# Side-chain changes in a minibinder against a Sphingobium DMP19-domain protein

The target is a DNA mimic protein DMP19 C-terminal domain-containing protein from Sphingobium, possibly just one domain of it.

Target sequence: MQQDYWQMIEPFWEAIKVNENGEAYLASVADIPTALVQLHATHLAQSEICNGGFAQFFQNYGGVLAPEAAAGFAAMGMASTAKILAEASQMLGTPYPRDWRTRHTQLDAIPVEKFDRPDSQFYDLIETEADGFQRAANRFAQKWRQQGPA

Starting binder, 94 residues: DDDDDDDDDREERFEEIKERFKKRLEKYLEAIEYLLKENPNEELEKIYRALLRLYDKATSVDYDDIEDFFKEFSALYLEYNYLAWKLENFLEEQ

The site runs from the target's Trp6 and Trp13, past polar His43, Ser47 and Asn51, to Tyr61, Trp100 and Arg101. Binder helix 3 lies along it, while helix 1 reaches target Asn51, Asp108 and Val112. All structures and binding effects here are computed, not measured. Each design is compared with the parent, the best design so far.

## Design 1: F14W, R20M, L78G, E92A

Set against the parent, this variant is predicted to bind far less well. No reliable pose emerges. In the parent, binder Leu78 rests on target Trp13, Val18 and Leu44. Glycine would empty that hydrophobic patch and loosen the helix, though the other changes may contribute.

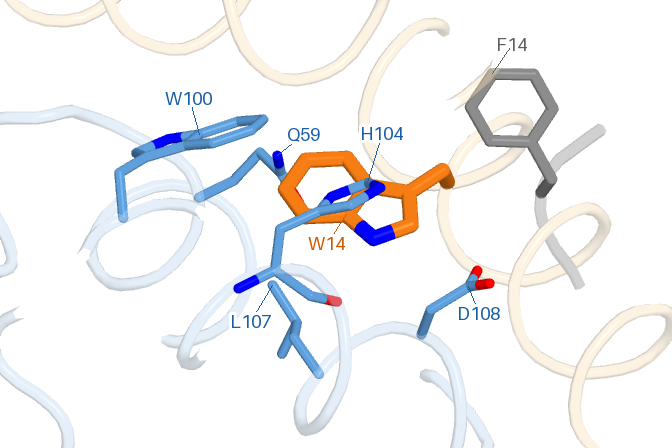
F14W overlaid on the parent's pose near target Trp100, His104 and Asp108, with the old side chain gray, the new one orange and target residues blue. Here and below, any dashes link polar atoms that lie close in one sampled model; the description keeps to bonds found in a majority of the models.

## Design 2: E92S

If tested, E92S should come out level with the parent. Binder Glu92, late in helix 3, only grazes target Gln2, and serine makes no lasting contact, so little seems at stake. The change is not kept.

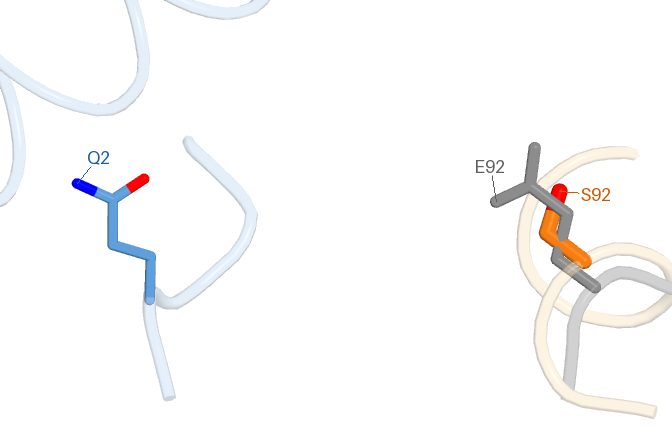
E92S beside target Gln2.

## Design 3: R24L, E67W, F70N

This combination is predicted to be strongly affinity-reducing. The binder has no dependable placement. Its Glu67 salt bridge to target Arg101 is removed, as is the Phe70 ring against target Gln59 and Trp100. Either could matter, as could losing binder Arg24 beside target Gly52.

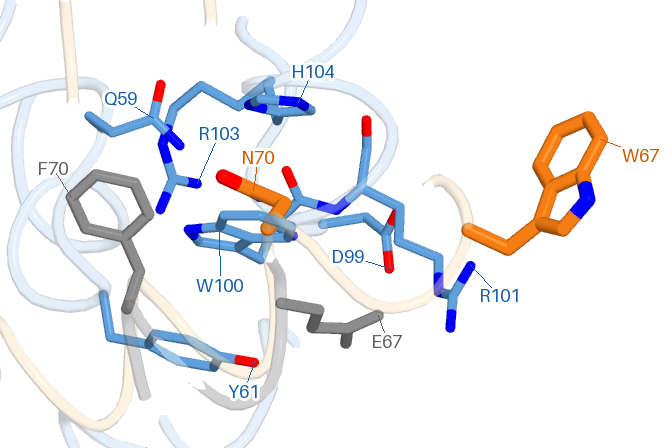
F70N and E67W overlaid on the parent's pose near target Gln59, Trp100 and Arg101.

## Design 4: F21R, L78F, E92G

On this prediction, these changes make binding weaker. Binder Phe78 keeps target Val18 and Leu44 but misses Trp13, suggesting that the rigid ring fits less well than leucine. Binder positions 21 and 92 lose only marginal contacts, although F21R could disturb the binder's own packing.

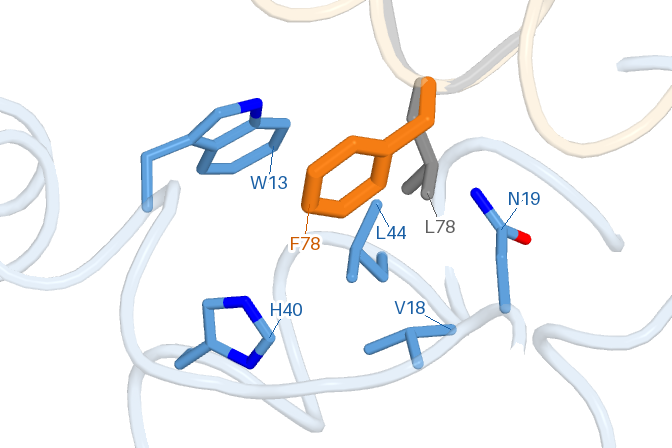
L78F among target Trp13, Val18 and Leu44.

## Design 5: R20L, F21I, Y82D

These changes are expected to destabilize the complex severely. The model finds no convincing pose. Binder Tyr82 normally lies against target Trp6 and Trp13 and hydrogen-bonds to Glu10. Aspartate would strip away the ring and put like charges together, a plausible but unisolated cause.

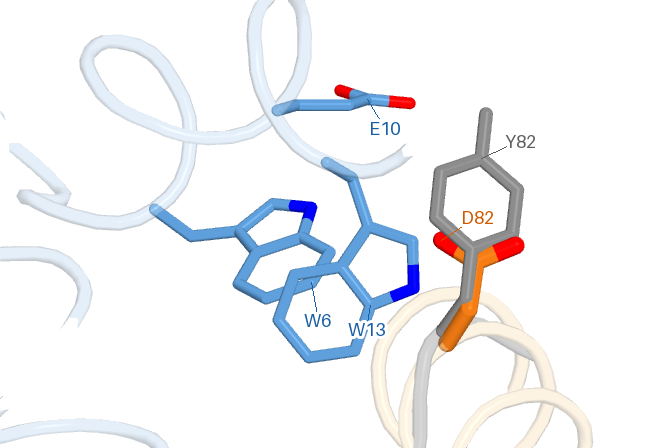
Y82D near target Trp6, Glu10 and Trp13.

## Design 6: E16V, E67Y, F70Q

Carrying these changes, the binder is predicted to match the parent. The pose shifts. Binder Tyr67 gives up the salt bridge but packs against target Trp100 and His104 and hydrogen-bonds to Asp108, while binder Gln70 bonds to His104. These contacts may offset those lost. Binder Val16 has no stable contact, and the parent stays.

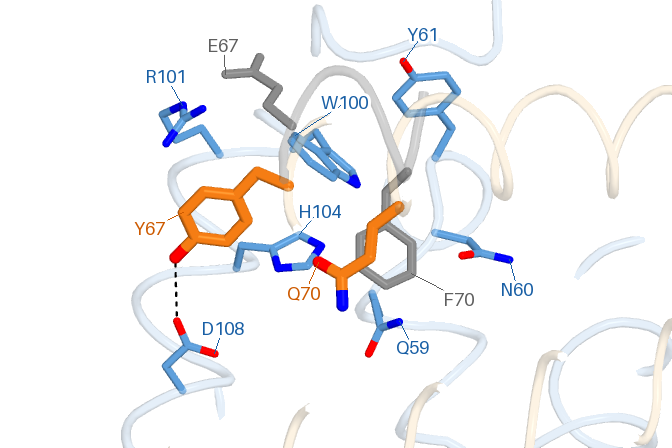
E67Y and F70Q near target Trp100, Arg101, His104 and Asp108.

## Design 7: Y28F, E67Q, F70N

Compared with the parent, this variant's predicted binding is far inferior. Its pose is unresolved. Binder Gln67 cannot form a salt bridge, and Tyr28 loses its hydroxyl near target Asn51. As in design 3, binder Asn70 may be too short to replace either the ring's packing or glutamine's hydrogen bond.

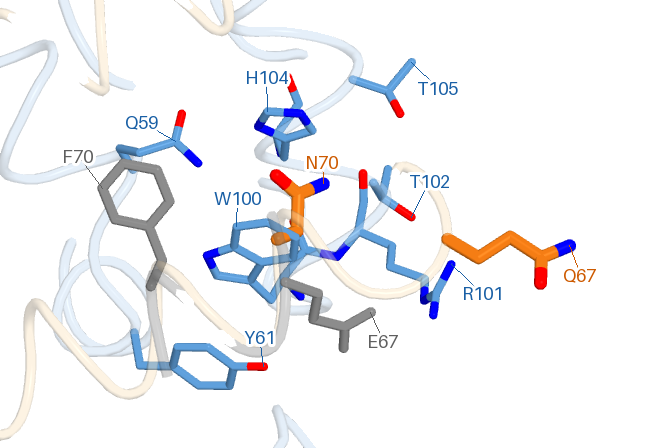
F70N and E67Q overlaid on the parent's pose near target Gln59, Tyr61 and Trp100.

## Design 8: R10K, F14K, E67F, K71L

In a test, this design should fall far behind the parent. No trustworthy complex forms in the model. Binder Phe67 can neither pair with target Arg101 nor hydrogen-bond as Tyr67 does. The changes also alter binder Lys71, on target Asn19 and Tyr61, and Arg10, paired with target Asp108, so the cause is unclear.

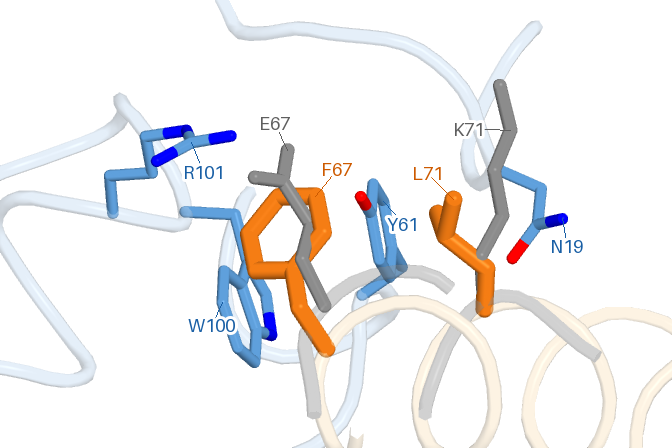
E67F and K71L overlaid on the parent's pose near target Asn19, Tyr61 and Arg101.

## Design 9: R10I, E16Q, E67G, E92D

The prediction classes this set as sharply affinity-reducing. Without a settled pose, the explanation is inferred: R10I and E67G remove the salt bridges to target Asp108 and Arg101, and glycine may weaken helix 3. Binder positions 16 and 92 have little contact to lose.

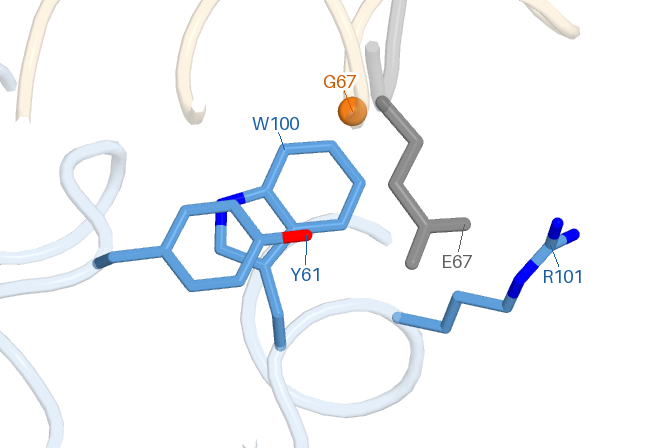
E67G overlaid on the parent's pose near target Tyr61, Trp100 and Arg101.

## Design 10: F70Y

By this prediction, F70Y makes binding stronger. Binder Tyr70 keeps the packing on target Gln59 and Trp100, with no evident hydrogen bond from its hydroxyl. The pose shifts, shedding some contacts, while binder Arg24 gains a hydrogen bond to target Asn51 and binder Tyr77 settles against target Ser47 and Asn51. The benefit may therefore be indirect. This becomes the parent.

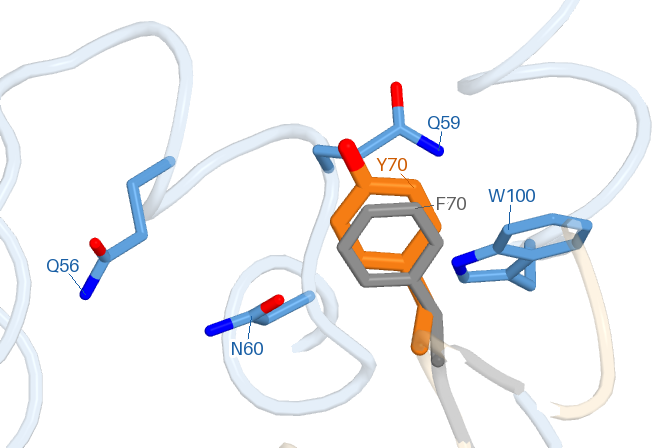
F70Y beside target Gln59 and Trp100.

## Design 11: R20K, I66S, Y77F

The computed outcome is a less stable complex. Binder Phe77 preserves the ring packing but loses the hydrogen bonds to the side chain and backbone of target Ser47. Binder Ser66 and Lys20 only brush target His104 and Asn51, respectively, where their predecessors packed. The losses probably add up.

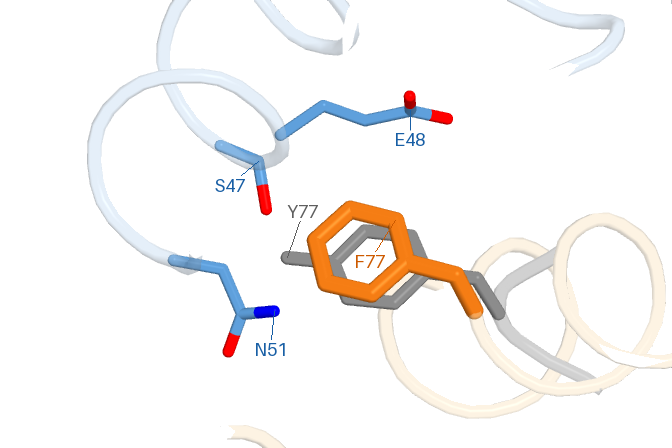
Y77F against target Ser47, Glu48 and Asn51.

## Design 12: N81D, W85S, N89D

With these changes, the modelled interaction is stronger than the parent's. Binder Asp81 keeps its hydrogen bond to target His43, adds one to Ser47 and reaches Leu44. Binder Ser85 still touches target Trp6 and bonds to His43. Binder Asp89 bonds to target Gln7 and meets Trp6, despite the like charge of Asp4 nearby. Small polar groups may fit this stretch better, though no change is isolated. All three carry forward.

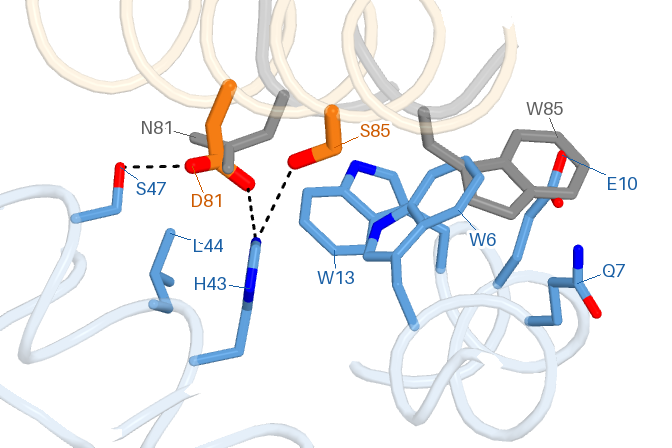
N81D and W85S near target Trp6, His43 and Ser47.

## Design 13: R24L, S74D, A75R

Against the new parent, predicted binding is much poorer. Binder Leu24 cannot make arginine's hydrogen bonds to target Asn51. Binder Asp74 packs on target Asn60 and Tyr61 but loses serine's bond to the Tyr61 backbone, and binder Arg75 finds no partner. The lost hydrogen bonds are the likeliest explanation.

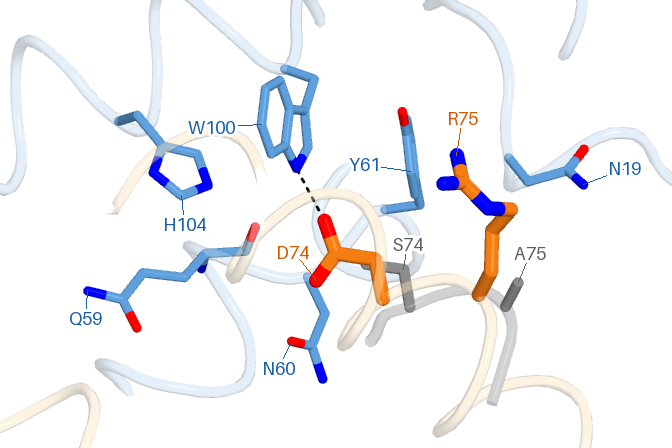
S74D and A75R near target Asn19, Asn60 and Tyr61.

## Design 14: Y80E

Y80E should perform about as well as the parent if tested. Neither side chain at binder position 80 holds a contact with the target, and gains and losses elsewhere apparently cancel. The parent is retained.

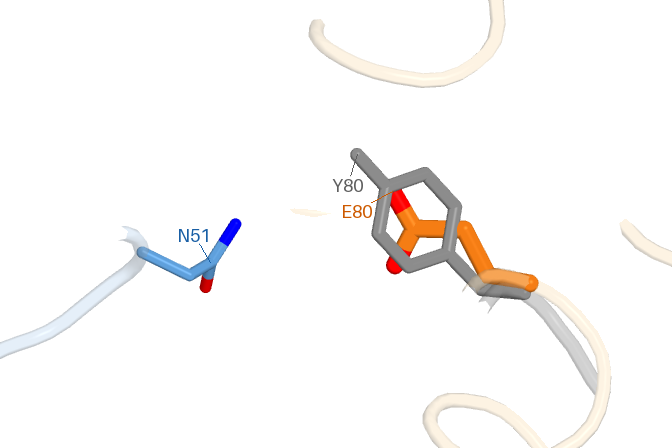
Y80E with target Asn51.

## Design 15: R24T, D81R, S85Y

This trio is computed to be heavily affinity-reducing. No credible pose is found. Binder Arg81 reverses the charge and adds bulk beside target His43, which Tyr85 may crowd further. Binder Thr24 is probably too short to reach target Asn51.

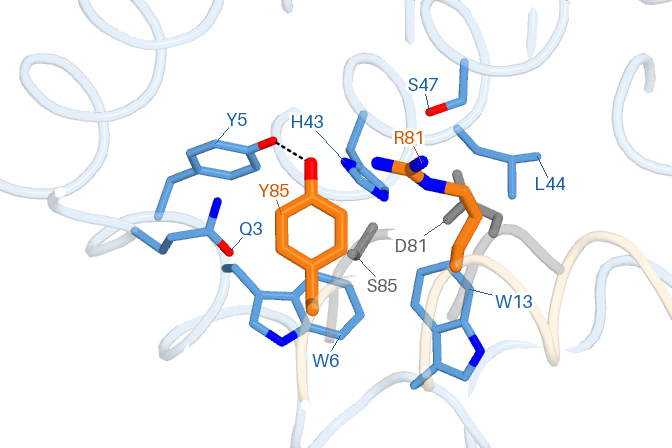
D81R and S85Y overlaid on the parent's pose near target Trp6, His43 and Ser47.

## Design 16: R24I, A75K, K86D

As predicted here, these changes make binding much weaker. The binder adopts a different pose, with its Ile24 on target Phe12 instead of Asn51 and its Lys75 skimming target Arg145. Binder Asp86 loses lysine's packing on target Trp6 and may be repelled by Glu10.

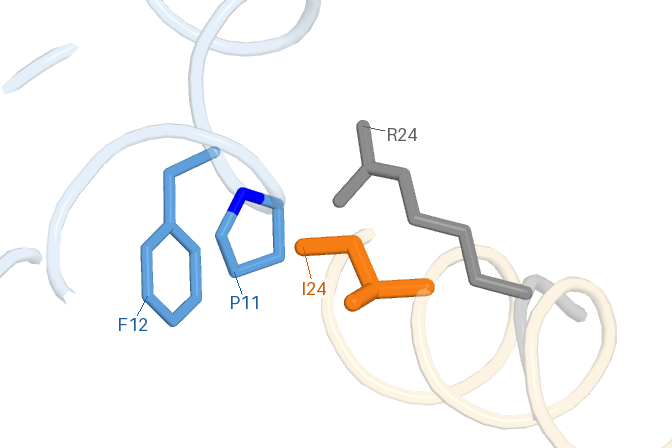
R24I near target Pro11 and Phe12, with the old binder overlaid on the new pose.

## Design 17: R13K, R20K, A31L, F73Y

These changes are predicted to stabilize the complex. Binder Tyr73 keeps the packing on target Asn60 and adds hydrogen bonds to Asn51 and Gln56. Binder Lys20 trades arginine's bond to target Gln56 for one to the Asn51 backbone, while binder Lys13 and Leu31 make no persistent contact. The new hydroxyl is a plausible contributor, but is not tested alone. All four are kept.

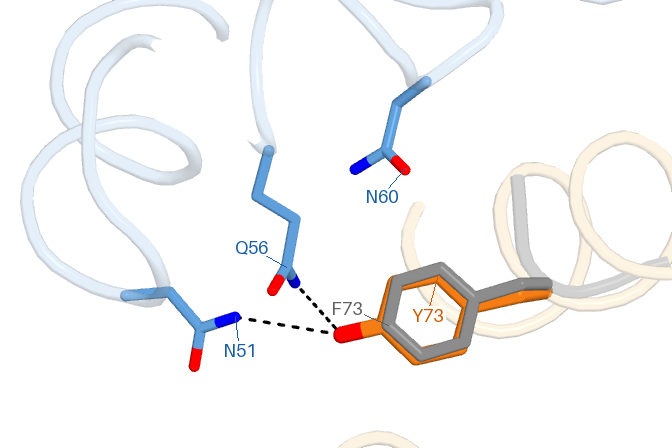
F73Y among target Asn51, Gln56 and Asn60.

## The final design

Design 17 is the best overall, with a confidently modelled interface and far better predicted binding than the start. It carries R13K, R20K, A31L, F70Y, F73Y, N81D, W85S and N89D.

Final binder: DDDDDDDDDREEKFEEIKEKFKKRLEKYLELIEYLLKENPNEELEKIYRALLRLYDKATSVDYDDIEDFYKEYSALYLEYDYLASKLEDFLEEQ

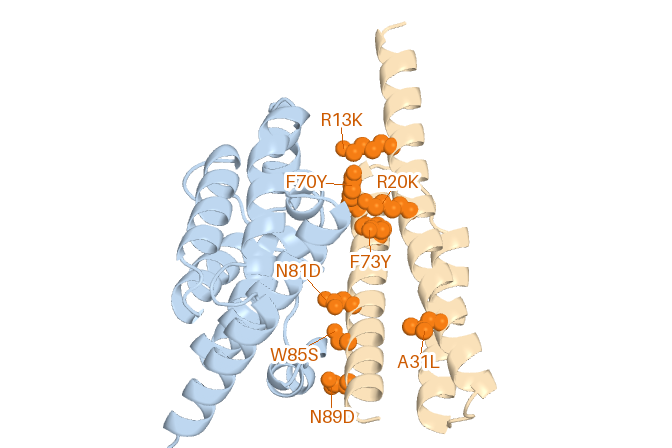
The final complex, with the target pale blue, the binder pale orange and side chains that differ from the start as orange spheres.

## What this target wants from a binder

The predictions favor an interface carried by binder helix 3, with tyrosines at 70, 73, 77 and 82. The first packs on target Gln59 and Trp100, and the others combine packing with hydrogen bonds to target Asn51 and Gln56, Ser47, and Glu10, respectively. Binder position 78 suits leucine against target Val18 and Leu44. Compact polar residues suit binder positions 74, 81, 85 and 89, near target Tyr61, His43, Trp6 and Gln7.

Binder Glu67 complements target Arg101, although tyrosine is tolerated there alongside Gln70. Binder Lys86 complements target Glu10, and on helix 1, Arg24 and Lys20 supply long hydrogen-bond donors to target Asn51. Binder positions 80 and 92 each accept the one change tried alone.

The predictions disfavor replacing binder Arg24, asparagine at 70, glycine or phenylalanine at 78, aspartate at 74, 82 or 86, and arginine at 81. These warnings all come from combined changes, so each individual effect remains an inference.